# Substitutions in a minibinder against a PhzF family protein

The target is a PhzF family phenazine biosynthesis protein from Pseudomonas aeruginosa, possibly a single domain of it: MSRRYWQLDVFAERPLTGNGLAVFDDASALDDAAMQAWTRELRQFESIFLLPGDDPRAFRARIFTLEEELPFAGHPLLGAAALLHHLRGGDNEQHWTLHLASKSVALRSVRAGSGFYAEMDQGRAEFGATPDAGTCRWFAEAFSLSANDLSGHPPRVVSTGLPYLLLPVTAEALGRARQVNDLQEALDKLGAAFVYLLDVDGREGRTWDNLGLVEDEATASLSHIHI

The starting design is an 82-residue minibinder: SIRARITIEVDEDNVRIDVEPEEIDDEDEDRVVKPNVTVMYEDARGRLIVMELLLIFAKNDDGEWEFVGIIFPGEWELRERS

The site is built largely from target strands, with helices and loops alongside. The binder's last strand pairs with the target's Tyr5–Asp9 stretch, and binder residues 36–40 run along target Phe116–Met120, beside the helix bearing Leu78. Other binder side chains reach the target's Tyr164, Tyr196 and C-terminal tail. All structures and binding changes here are computed, not measured in the lab.

Each variant is made from the running best, initially the starting design, and compared with it. Substitutions are always in the binder.

## Trp76→Phe

With Trp76→Phe, predicted affinity is far lower. The tryptophan, in the binder's last strand, lies against target Leu8, Asp9, Val10 and His75, whereas the variant cannot be placed reliably. The smaller ring probably cannot fill the space that the indole occupies.

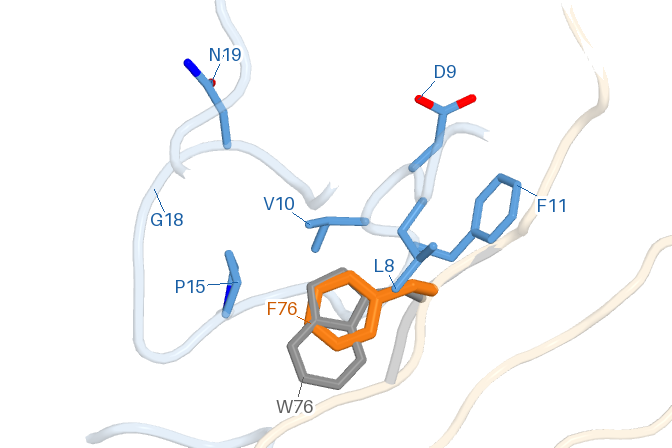
Trp76→Phe, with the old side chain in gray, the new one in orange and target residues, including Leu8, Asp9 and Val10, in blue. Each close-up shows one of several predicted models, with close polar atoms joined by dashes; only those that persist from model to model count as bonds in the text.

## Ile2→Glu

Ile2→Glu is predicted to be very harmful. The first-strand isoleucine only grazes target Glu119, yet the variant has no dependable binding mode. Repulsion between carboxylates may contribute, though so slight a contact hardly explains the size of the loss.

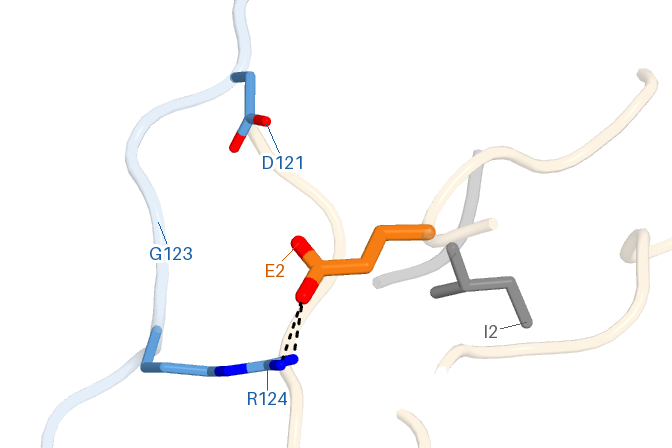
Ile2→Glu beside target Asp121, Gly123 and Arg124.

## Asn36→Arg

The modelled interface deteriorates sharply with Asn36→Arg. This loop asparagine nestles against target Leu78 and Met120, pairs with the Met120 backbone and hydrogen-bonds to Gln122. No convincing complex emerges with arginine, which may be too long for the space.

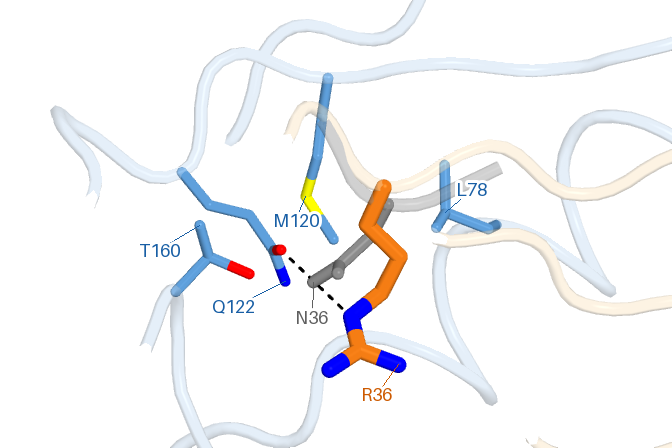
Asn36→Arg among target Leu78, Met120, Gln122 and Thr160.

## Leu54→Ile/Phe67→Ile

Predicted affinity increases with Leu54→Ile/Phe67→Ile, and this variant becomes the running best. In the fifth strand, position 54 goes from brushing target Tyr164 to resting against Thr160. In the sixth, position 67 moves from target Arg203 to Ile227, which loses its contacts with binder Val19 and Ile70. Branching at the β carbon suits strands and may help, but neither substitution can be credited alone.

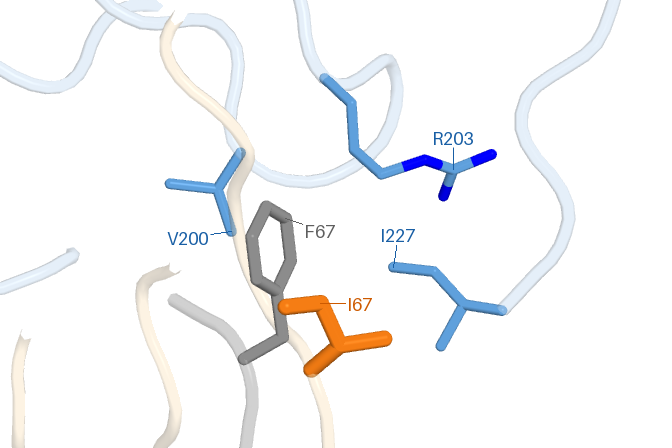
Phe67→Ile with target Val200, Arg203 and Ile227.

## Ile17→Val

Predicted binding is much weaker with Ile17→Val. This second-strand position keeps its backbone hydrogen bond to target His224 and adds one to His226, but the binder shifts on the target. These bonds do not explain the loss; the missing methyl group may help to seat the strand.

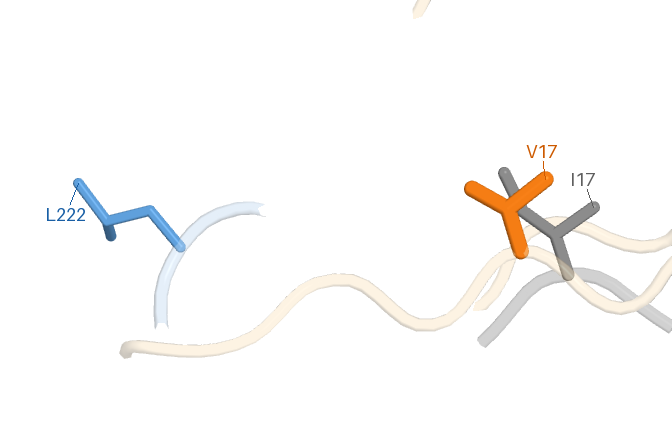
Ile17→Val near target Leu222.

## Ile2→Phe

Ile2→Phe is predicted to be harmless, but brings no gain and is not kept. In the running best, the isoleucine leans on target Arg124, while phenylalanine only skims Glu119. Contact with that arginine therefore seems dispensable.

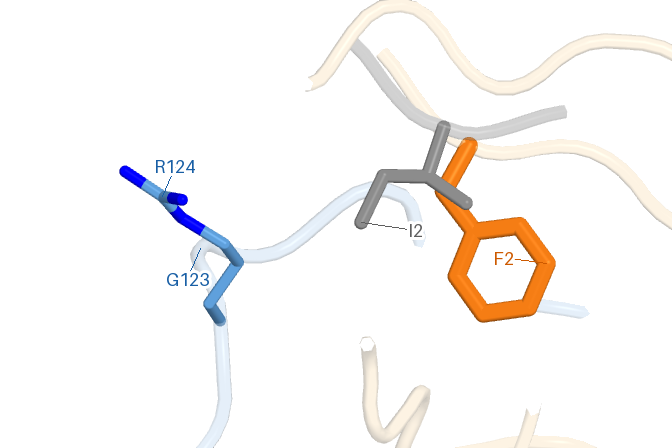
Ile2→Phe beside target Gly123 and Arg124.

## Arg3→Leu/Asn36→Tyr

Predicted affinity decreases steeply with Arg3→Leu/Asn36→Tyr. Binder Arg3 forms a salt bridge with target Glu93 and lies against the like-charged Arg108, while binder Asn36 pairs with target Met120. The variant has no trustworthy placement. Crowding at position 36 would agree with the Asn36→Arg result, but losing the salt bridge could also matter.

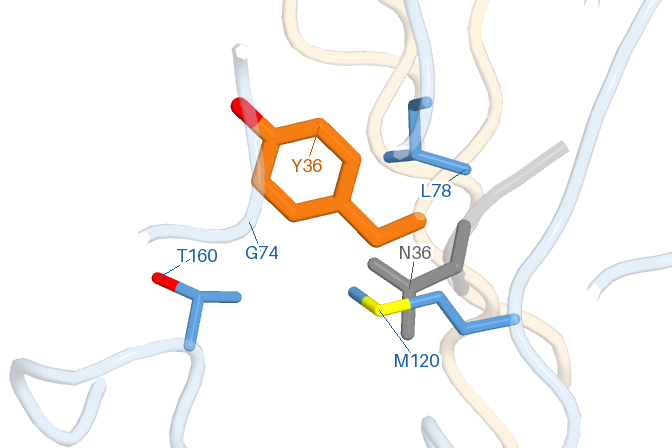
Asn36→Tyr among target Gly74, Leu78, Met120 and Thr160.

## Thr38→Val

The modelled interface improves with Thr38→Val, which is carried forward. This fourth-strand position retains its backbone hydrogen bond to target Ala118 and gains side-chain contact with Leu78 and Ala118. Valine has nearly the shape of threonine, with a methyl replacing the hydroxyl, so it probably suits this nonpolar patch better.

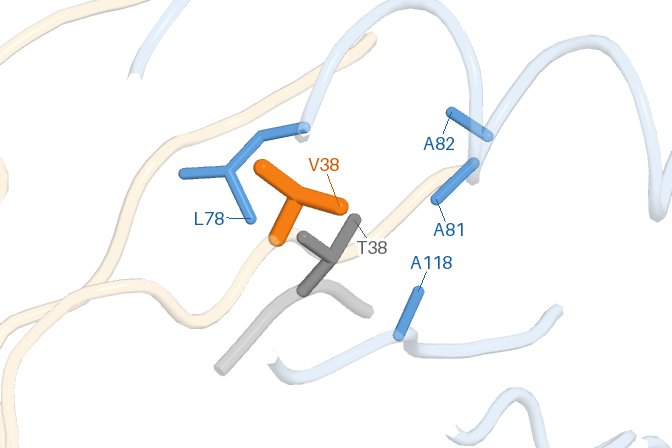
Thr38→Val facing target Leu78, Ala81, Ala82 and Ala118.

## Arg31→Ile

Arg31→Ile is predicted to be helpful and joins the running best. The third-strand arginine hydrogen-bonds to the backbone of target Pro154, whereas isoleucine sits against His153. Nearby, binder Glu29 gains contact with target Phe127. A compact hydrophobic group may be worth more here than a hydrogen bond from a long, flexible side chain.

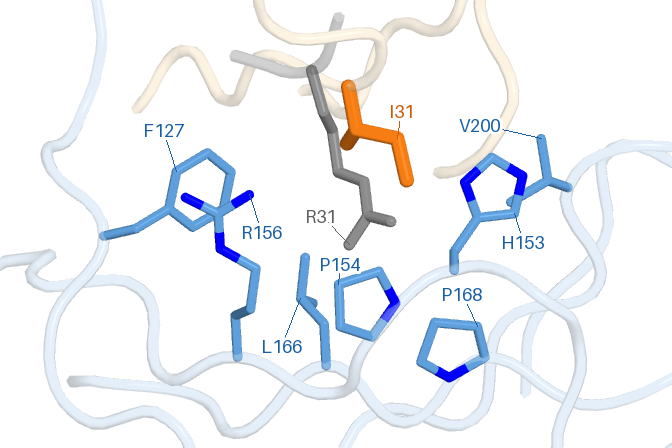
Arg31→Ile with target residues including Phe127, His153, Pro154 and Arg156.

## Glu52→Leu/Arg81→Leu

Predicted affinity is about the same with Glu52→Leu/Arg81→Leu, so neither substitution is kept. In the fifth strand, position 52 loses its hydrogen bond to target His75 but still touches Leu78. In the last strand, position 81 trades a salt bridge with target Asp9 for contact with Gln7 and stays paired with Tyr5. New nonpolar contact may offset the polar losses, though the separate effects are unknown.

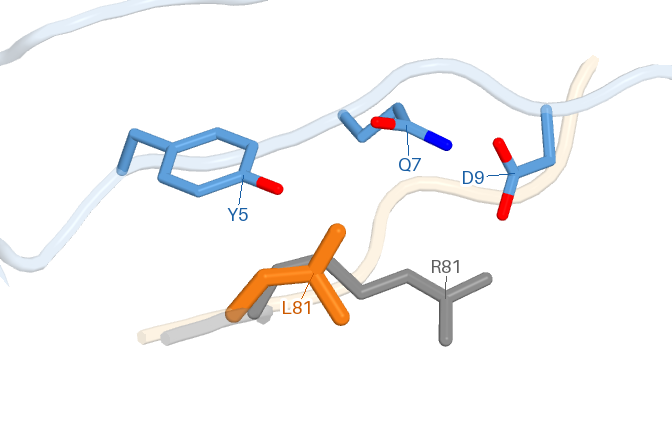
Arg81→Leu alongside target Tyr5, Gln7 and Asp9.

## Glu75→Lys

Glu75→Lys leaves predicted binding essentially unchanged, and the running best stands. This last-strand position gives up its salt bridge to target Arg14 and its backbone bond to Thr17, while keeping backbone and side-chain contact with Phe11. Tolerance of a reversed charge suggests that the salt bridge contributes little.

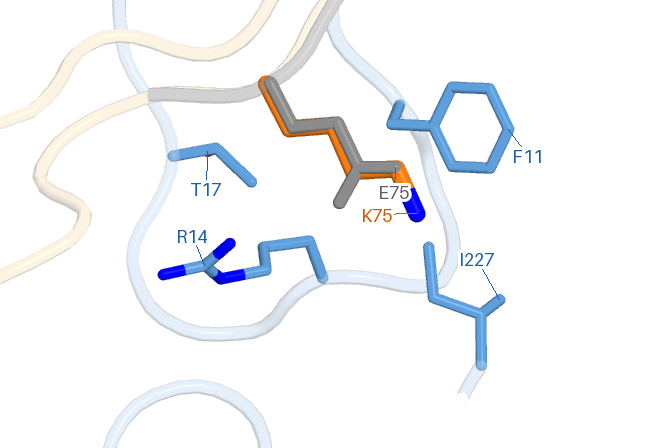
Glu75→Lys near target Phe11, Arg14 and Thr17.

## Glu75→Gly

Glu75→Gly is predicted to be harmless and is not carried forward. Removing the side chain costs both the salt bridge to target Arg14 and the packing against Phe11, but the backbone bond to Phe11 survives. The position appears to work mainly through its main chain.

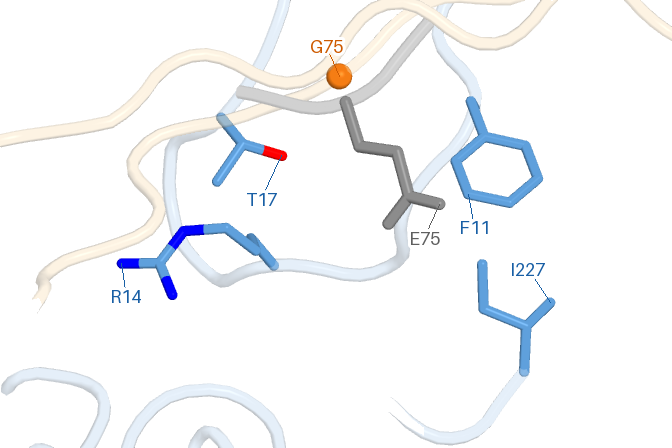
Glu75→Gly near target Phe11, Arg14 and Thr17.

## Ala4→Leu

With Ala4→Leu, predicted affinity holds steady, so alanine stays. Either residue in this first-strand position hydrogen-bonds through its backbone to target Tyr117. The larger side chain finds no new partner on the target, which may be why it adds nothing.

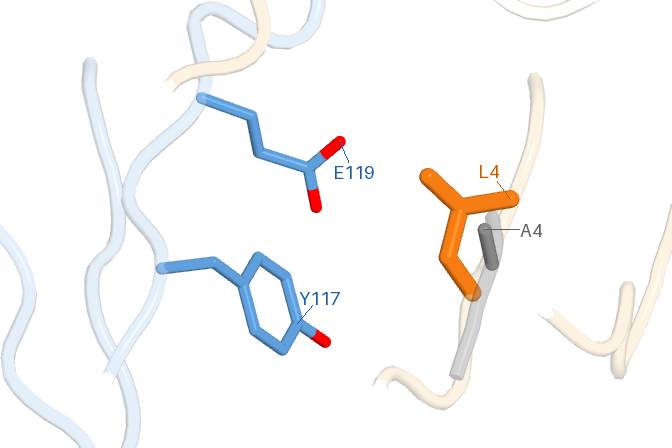
Ala4→Leu beside target Tyr117 and Glu119.

## Ile2→Ala

Ile2→Ala makes no real difference to predicted binding and is set aside. Alanine loses the contact with target Arg124 and only just reaches Gly123. Since small and large nonpolar residues both serve, the harm from glutamate more likely reflects charge than size.

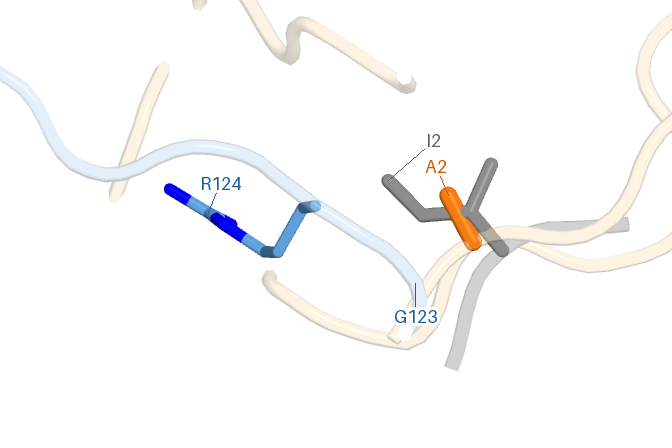
Ile2→Ala beside target Gly123 and Arg124.

## Asp13→Leu

The modelled interface is about as good with Asp13→Leu, and the running best is unchanged. The loop aspartate sits at the fringe of target Ile225, His226 and Ile227, and leucine is similarly peripheral to the latter two. A hydrophobic group probably has little surface to bury here.

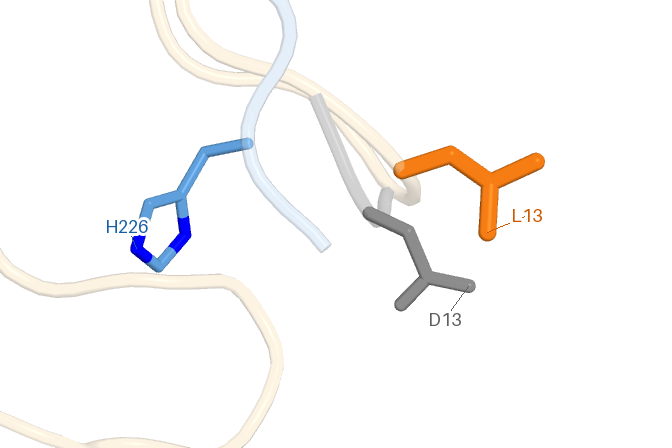
Asp13→Leu near target His226.

## Ile31→Glu

Predicted affinity is lower with Ile31→Glu, so isoleucine is retained. Glutamate gains a salt bridge to target Arg156 but leaves His153. Binder Glu29 also parts from target Phe127, and binder Val33 loses its backbone pairing with target Ala125. The new charge pair apparently cannot repay the lost packing and pairing.

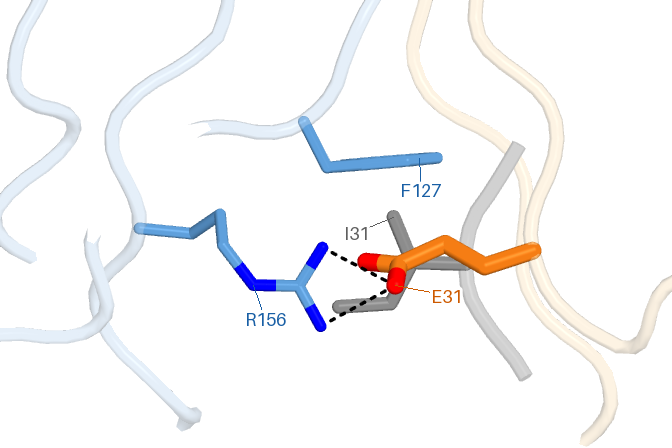
Ile31→Glu with target Phe127 and Arg156, the old binder overlaid on the new pose.

## Asn36→Asp

Asn36→Asp is predicted to be neutral and is not adopted. Aspartate keeps the contacts with target Leu78 and Met120, including the backbone pairing, but drops the hydrogen bond to Gln122. Its near-identical shape suggests that fit matters more here than that bond.

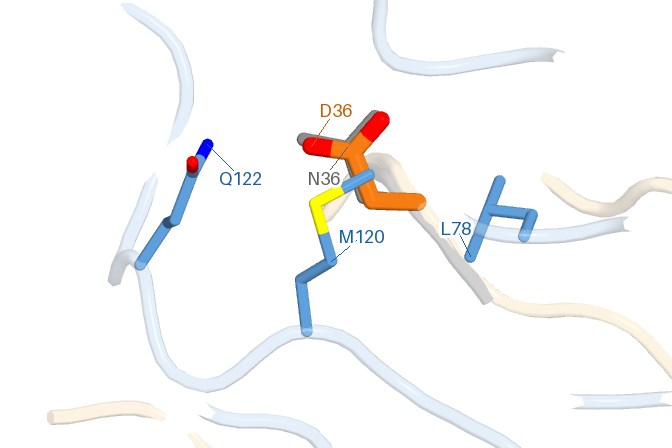
Asn36→Asp among target Leu78, Met120 and Gln122.

## The best design

The best design overall carries Arg31→Ile/Thr38→Val/Leu54→Ile/Phe67→Ile. Its predicted binding is much stronger than that of the starting design, and its interface is modelled with confidence.

Its sequence is: SIRARITIEVDEDNVRIDVEPEEIDDEDEDIVVKPNVVVMYEDARGRLIVMELILIFAKNDDGEWEIVGIIFPGEWELRERS

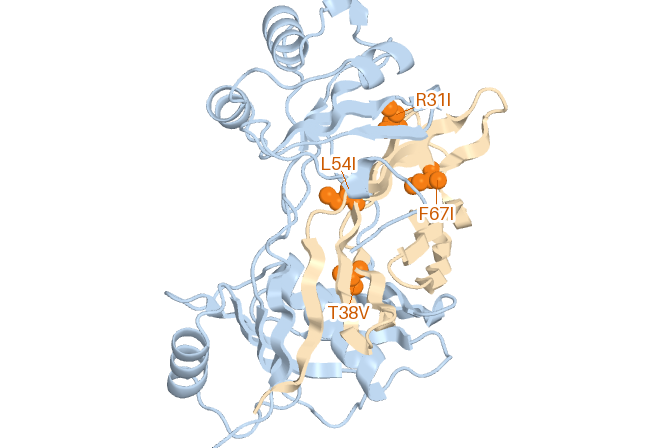
The whole final complex, with the target in pale blue, the binder in pale orange and side chains that differ from the start as orange spheres.

## What this target wants from a binder

The predictions favor a binder that pairs its backbone with the target's strands and supports that pairing with compact hydrophobic side chains. Valine is preferred over threonine at binder position 38, against target Leu78 and Ala118. Isoleucine is preferred over arginine or glutamate at binder position 31, against target His153. Isoleucines at binder positions 54 and 67 are favored as a pair.

They also favor keeping the binder's large Trp76, its Ile17, and a short asparagine or aspartate at position 36. Binder positions 4, 13 and 75 tolerate the substitutions tried, as do 52 and 81 when changed together, and position 2 accepts nonpolar residues of varied size.

The changes to avoid in the binder are shrinking Trp76 or Ile17, adding bulk at position 36, and placing glutamate at position 2 or 31. In these models, a new salt bridge is a poor trade for close packing and backbone pairing.